# Nanobody replacements against a DUF3368 protein

A glutamate on a helix of the target, a bacterial DUF3368 domain-containing protein, is surrounded by the starting nanobody's CDR2 and CDR3 loops. All structures and binding effects here are computed, and none has been checked by experiment.

Target sequence: MIVVADTSPINYLVLIGHIEILPYFYGRVLIPPTVWEELQDANTPEQVRFWIARAPDWLETRVLLQAPDASLDFLDRGEREAIALAEQLGADRMIVDETLARGEAQRRKLSVIGTLGVLRNAARAGLLNLPEALSELQKTSFYVAPELIRSLLEEDTSRLKKA

Starting nanobody: QVKLEESGGGLVQAGGSLRLSCAASERTLRILSMAWFRQAPGAEREFVAVIFWKSGTTYYADSVKGRFTISRDNAKVTVYLQMNNLKREDTAVYFCAVARRLGHYYNPNTYDYWGQGTQVTVSS

Predicted structure:
Amino acid sequence: MIVVADTSPINYLVLIGHIEILPYFYGRVLIPPTVWEELQDANTPEQVRFWIARAPDWLETRVLLQAPDASLDFLDRGEREAIALAEQLGADRMIVDETLARGEAQRRKLSVIGTLGVLRNAARAGLLNLPEALSELQKTSFYVAPELIRSLLEEDTSRLKKA
Amino acid sequence: QVKLEESGGGLVQAGGSLRLSCAASERTLRILSMAWFRQAPGAEREFVAVIFWKSGTTYYADSVKGRFTISRDNAKVTVYLQMNNLKREDTAVYFCAVARRLGHYYNPNTYDYWGQGTQVTVSS
């Protein structure tokens, strides 16, 4: 399985203590050089910078063979490179949060999942309590539409009622 | 009623090595990660190392990185801690812990099961 990630999912999963979801589901996760740089940026939270300084073997950087095409110029640099890398590698999944980047990846027929989708899957696998994980995520700068949080919690509650 | 059985502690001279082992009593125990913590007299338990069971990913406290190596034997449900170049500040009771859920790996509250501890004493 070839999986490419953007900065946002890695940043927030580290902040809430749930980064090990990624190797659990995907094994290896690939990032472009710009995403690696962003994770080490001085403005990136200290906890994330400490984590990336000790980068685990399952997180691998891959270079782009060609610059991202101009049709991606409306996206941030990390997002442009992540989409371009996913196309270059024929990725099975992209892990990306930003709405425009997700839409563009989907238009390019890339399979996408965001931080919330990863957390939902981890809850379904019994690895975490979804209300608690979402509460931790809300303490960060991560933006989530209230309707989406409500929908996720309703789904989770319904699933657990079948006990 | 999971029991963690630690072994391998003891007295060693500075610069020496020890290998700790910790076996889980229940072979069907679902494990997300196993970790080593340590506690010196009068101190709180501090994180030493963790291994995530499925991925094999490891993390270490800065004070031990490069000197300690955590490893696992999936079939025996056993975690090991190889401690090299031991220092006097490594003297502590070492505890094995198991987590069945995600959380901050350095936080003792993440862990569901704990061993009784094994003493490691490093002499000059």

Numbering is sequential along each chain, rather than following an antibody scheme. Replacements are always in the nanobody, and each mutant is compared with the parent sequence, the best design so far.

## S55E/R101H

Problem: How does S55E/R101H, spanning CDR2 and CDR3, fare?

Solution: The calculation strongly disfavors it. S55 hydrogen-bonds to target E20 and rests against target P23, while R101 grazes target L127. The mutant has no reliable pose. Glutamate may repel E20, but the replacements are not tested separately.

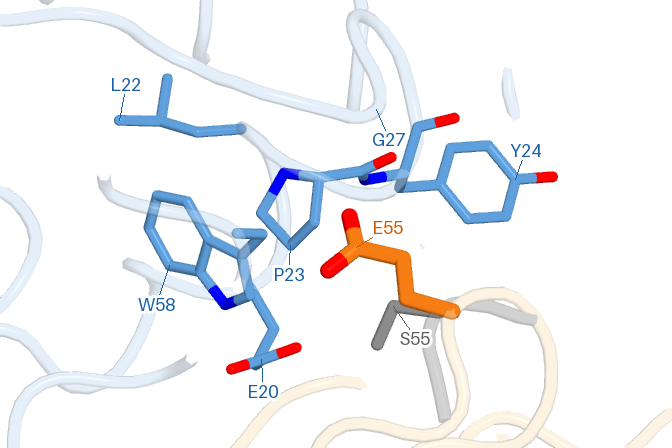
S55E overlaid on the parent pose near target E20, P23 and Y24, with the old side chain gray, the new orange and target residues blue. Each close-up shows one of several predicted models, with close polar atoms joined by dashes; the text counts only contacts that most of the models share.

## R30K/T57A

Problem: What follows from R30K in CDR1 with T57A in CDR2?

Solution: The pair is heavily disfavored, and its placement is uncertain. R30 brushes target A125, G126 and L127; T57 touches target E20 and hydrogen-bonds to target W58. Alanine cannot make that bond, though either replacement could be responsible.

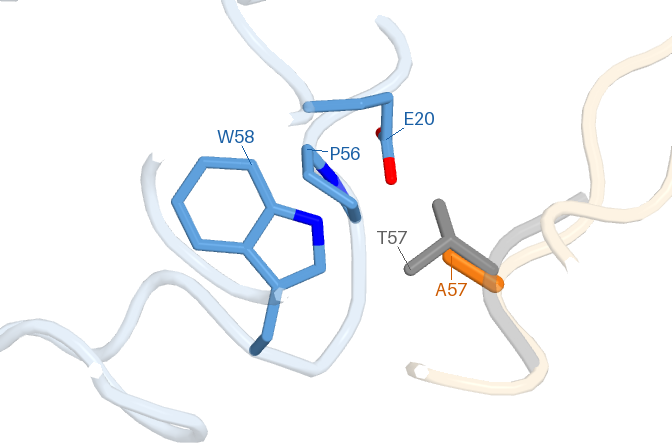
T57A overlaid on the parent pose beside target E20, P56 and W58.

## T57V

Problem: Can valine stand in for T57?

Solution: T57V is strongly disfavored, with no dependable pose. Valine keeps threonine's shape but lacks its hydroxyl, suggesting that a small polar group suits the space beside target E20 and W58.

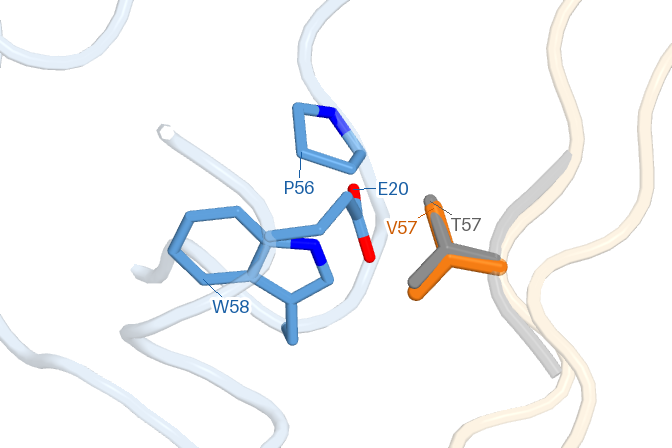
T57V overlaid on the parent pose near target E20, P56 and W58.

## K54R/G103S

Problem: What does K54R in CDR2 do alongside G103S in CDR3?

Solution: Together they are sharply disfavored. K54 lies against target Y24 and hydrogen-bonds to its backbone; G103 makes a backbone hydrogen bond with target G17. Added bulk could disturb either, but the mutant's pose is too uncertain to tell.

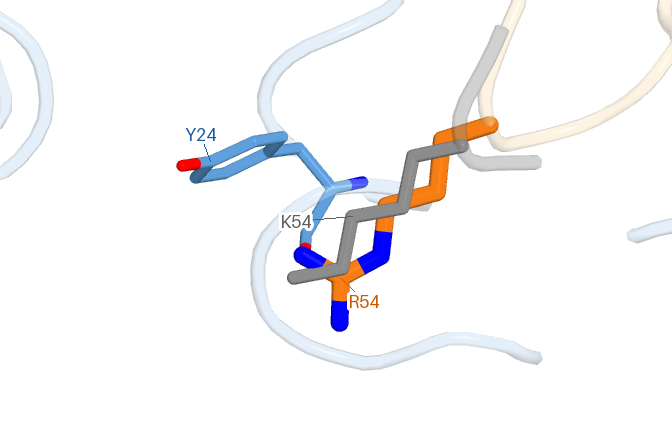
K54R beside target Y24.

## F52M/G103R

Problem: How is F52M/G103R, in CDR2 and CDR3, received?

Solution: The calculation disfavors it by a wide margin and finds no convincing pose. F52's ring rests on target E20, and G103 meets target G17. Losing the ring or crowding that close backbone approach could each explain the result.

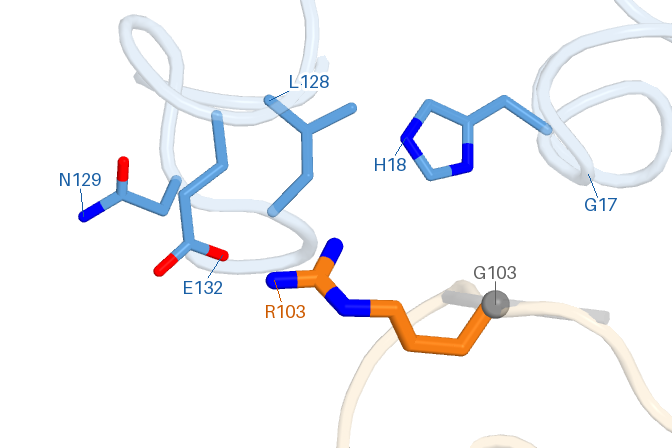
G103R overlaid on the parent pose near target G17, H18 and E132.

## T110K

Problem: What happens with T110K in CDR3?

Solution: T110K is favored and becomes the parent sequence. Threonine has no persistent target contact, whereas the longer, positive lysine forms a salt bridge with target E132, the likely source of the gain.

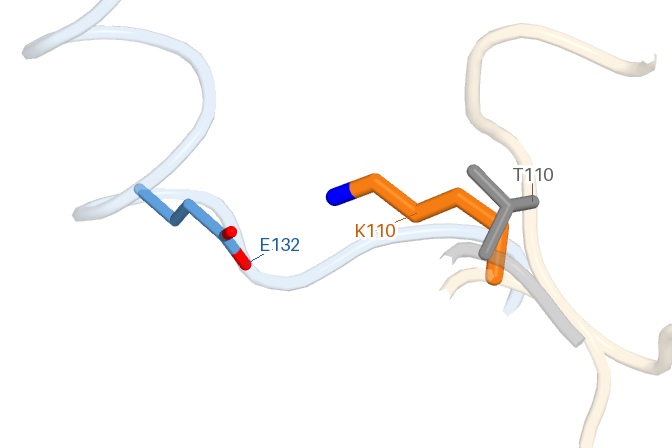
T110K beside target E132.

## H104R

Problem: How does arginine fare in place of CDR3's H104?

Solution: H104R is strongly disfavored, leaving no trustworthy pose. Histidine lies against target I16 and G17. This largely nonpolar patch may suit a ring better than a long, charged chain.

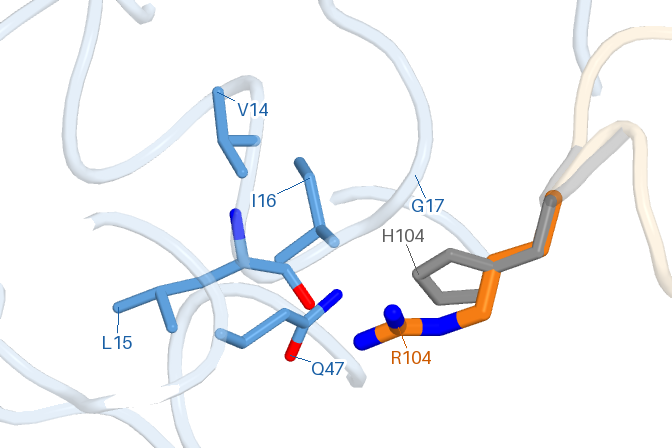
H104R overlaid on the parent pose near target L15, I16, G17 and Q47.

## T57Y/L102V

Problem: What comes of combining T57Y with L102V in CDR3?

Solution: The combination is heavily disfavored and cannot be placed reliably. In this parent, T57 touches target W58, while L102 nestles among target H18, E20, I21 and L127. Tyrosine may crowd its site, or valine may underfill the other.

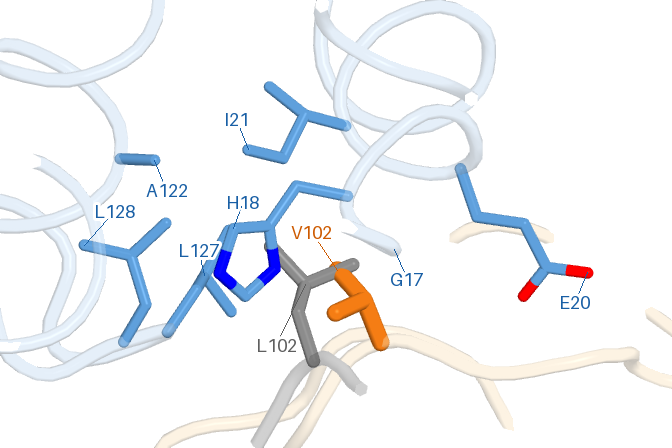
L102V among target H18, E20, I21 and L127.

## L32Y

Problem: What is the effect of L32Y in CDR1?

Solution: The calculation strongly disfavors L32Y and yields no firm pose. Leucine only skims target Y24 and L127, so lost contacts explain little; the larger ring may not fit.

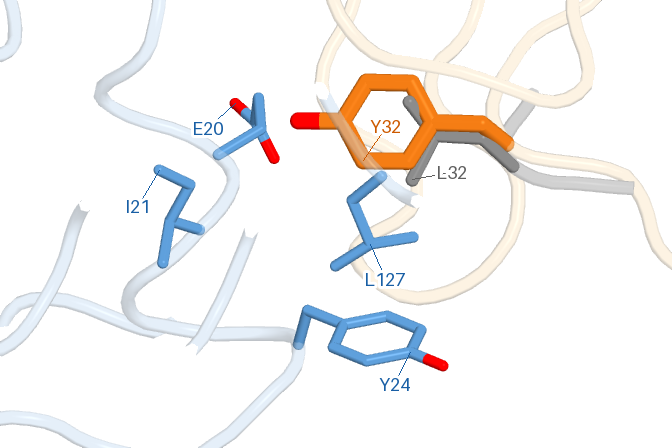
L32Y near target I21, Y24 and L127.

## R30N

Problem: How does R30N compare with the parent sequence?

Solution: It is sharply disfavored, and its pose is unresolved. Asparagine gives up length and charge, but R30's light contact with target Y24 and A125 does not explain so large an effect.

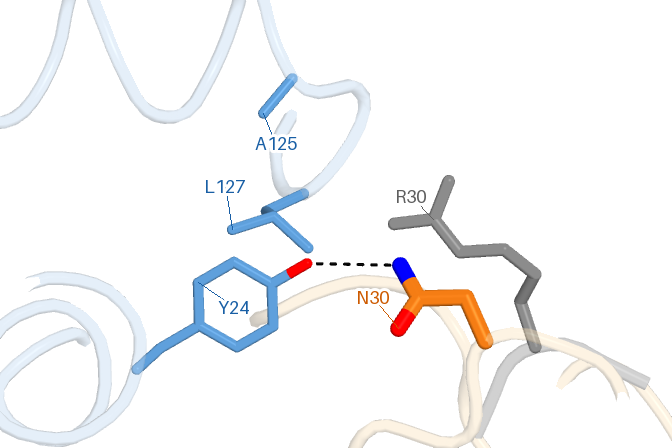
R30N near target Y24, A125 and L127.

## Y59I

Problem: What does Y59I do in CDR2?

Solution: Y59I is disfavored by a large margin, with no credible pose. Tyrosine hydrogen-bonds to target E20. Isoleucine is shorter and has no hydroxyl, so it probably deprives that carboxylate of a partner.

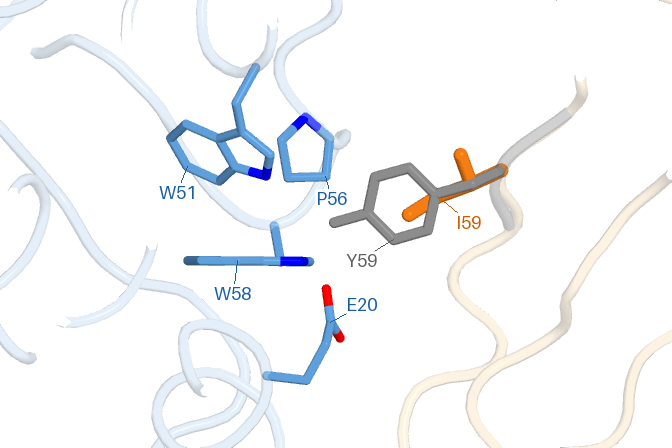
Y59I overlaid on the parent pose near target E20, W51 and W58.

## F52K

Problem: What if F52 becomes lysine?

Solution: The calculation strongly disfavors F52K and cannot settle its position. Although lysine could in principle pair with target E20, phenylalanine's flat, nonpolar surface apparently fits against that residue better.

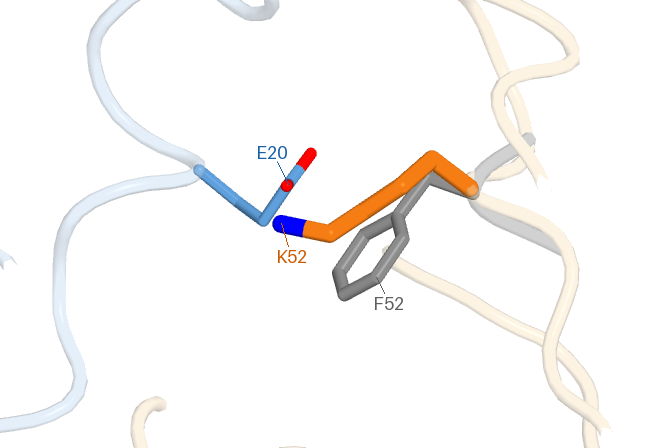
F52K overlaid on the parent pose beside target E20.

## L102F

Problem: How does L102F change the prediction?

Solution: L102F is strongly favored and is carried forward. Phenylalanine keeps leucine's contacts with target H18, E20, I21 and L127, including the backbone hydrogen bond to L127, and also reaches target Y24. Elsewhere, nanobody L32, K65 and R101 gain contact with target L127, R54 and L128, respectively. The ring probably fills this hollow more completely, seating the nanobody more closely.

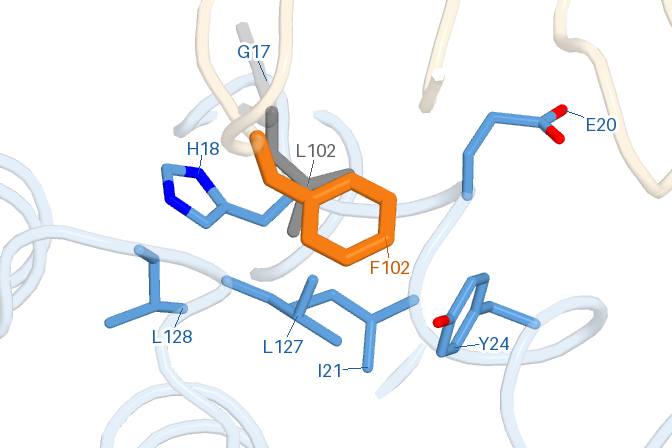
L102F among target H18, E20, I21, Y24 and L127.

## F52Y

Problem: What results from F52Y?

Solution: It is heavily disfavored, with no reliable pose. Tyrosine keeps the ring that meets target E20 and adds only a hydroxyl. Taken with F52K, this suggests a snug site that is intolerant of polar additions.

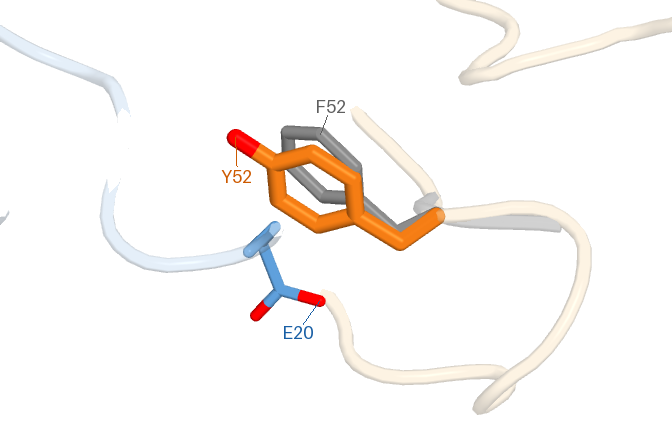
F52Y overlaid on the parent pose beside target E20.

## W53L/H104F

Problem: How does W53L in CDR2 fare with H104F?

Solution: The calculation favors the pair, giving a new parent sequence. Neither residue at nanobody position 53 contacts the target steadily. H104 touches target I16 and G17 and, in the outgoing parent, hydrogen-bonds to target E136. F104 trades that bond for packing across target L15, I16, G17 and E136. A nonpolar ring plausibly suits this patch, but W53L may also contribute.

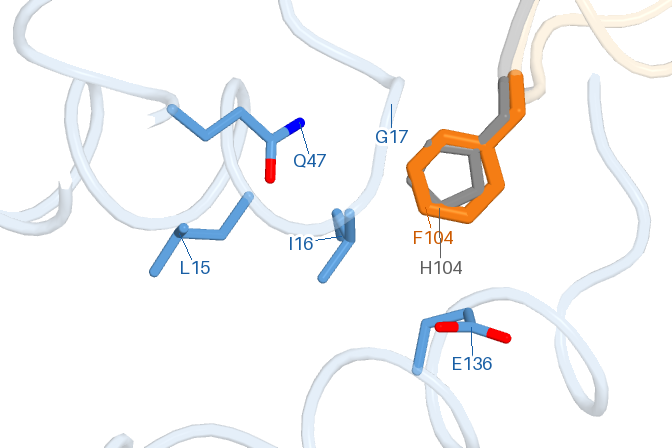
H104F near target L15, I16, G17 and E136.

## R100F

Problem: What is the effect of R100F in CDR3?

Solution: The calculation is essentially indifferent, so the parent sequence stays. Both side chains merely graze target G126 and L127, and nanobody R30 loses its contact with L127. Position 100 seems peripheral to the interface.

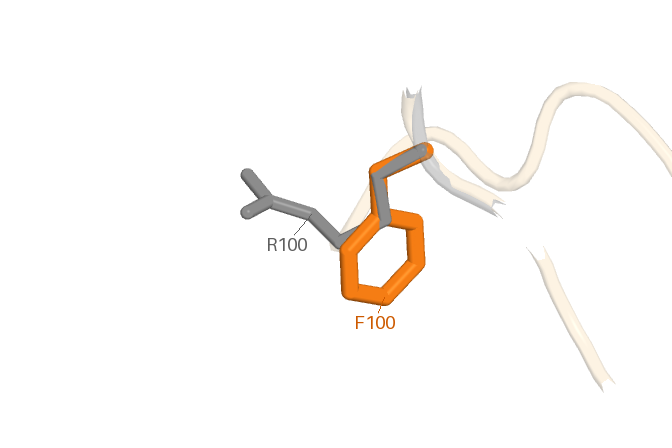
R100F, with no target residue close enough to be drawn.

## The resulting design

The best design carries W53L/L102F/H104F/T110K. It is strongly favored over the start, and its interface is predicted with confidence.

Final nanobody: QVKLEESGGGLVQAGGSLRLSCAASERTLRILSMAWFRQAPGAEREFVAVIFLKSGTTYYADSVKGRFTISRDNAKVTVYLQMNNLKREDTAVYFCAVARRFGFYYNPNKYDYWGQGTQVTVSS

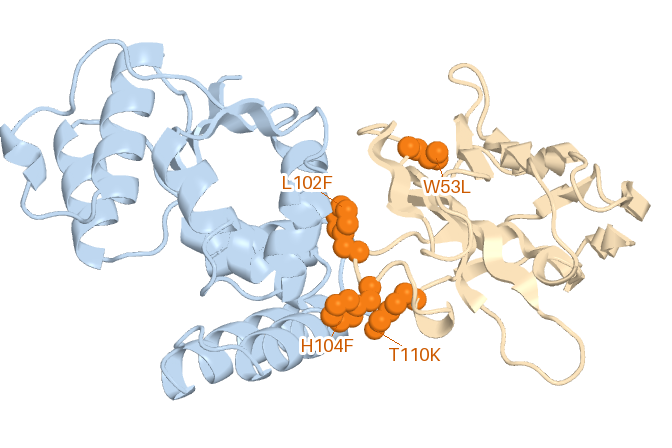
The final complex, with the target pale blue, the nanobody pale orange and side chains that differ from the start as orange spheres.

## What this target wants

Around target E20, the predictions favor hydrogen bonds from nanobody S55, T57 and Y59, with F52's unmodified ring alongside. T57 and Y59 also bond to target W58 and W51, respectively. Nanobody R30, L32 and K54 gather around target Y24.

In CDR3, they favor phenylalanine at 102, filling the space by target I21, Y24 and L127, and lysine at 110, pairing with target E132. Phenylalanine at 104 covers target L15 through G17, although it is tested only with W53L.

The predictions argue against lysine or tyrosine at nanobody position 52, removing the hydroxyl-bearing residues at 57 or 59, and arginine at 104. Even lightly contacting positions call for care, as R30N and L32Y show. Keeping nanobody K54, S55 and G103 is prudent, though their replacements are disfavored only in pairs.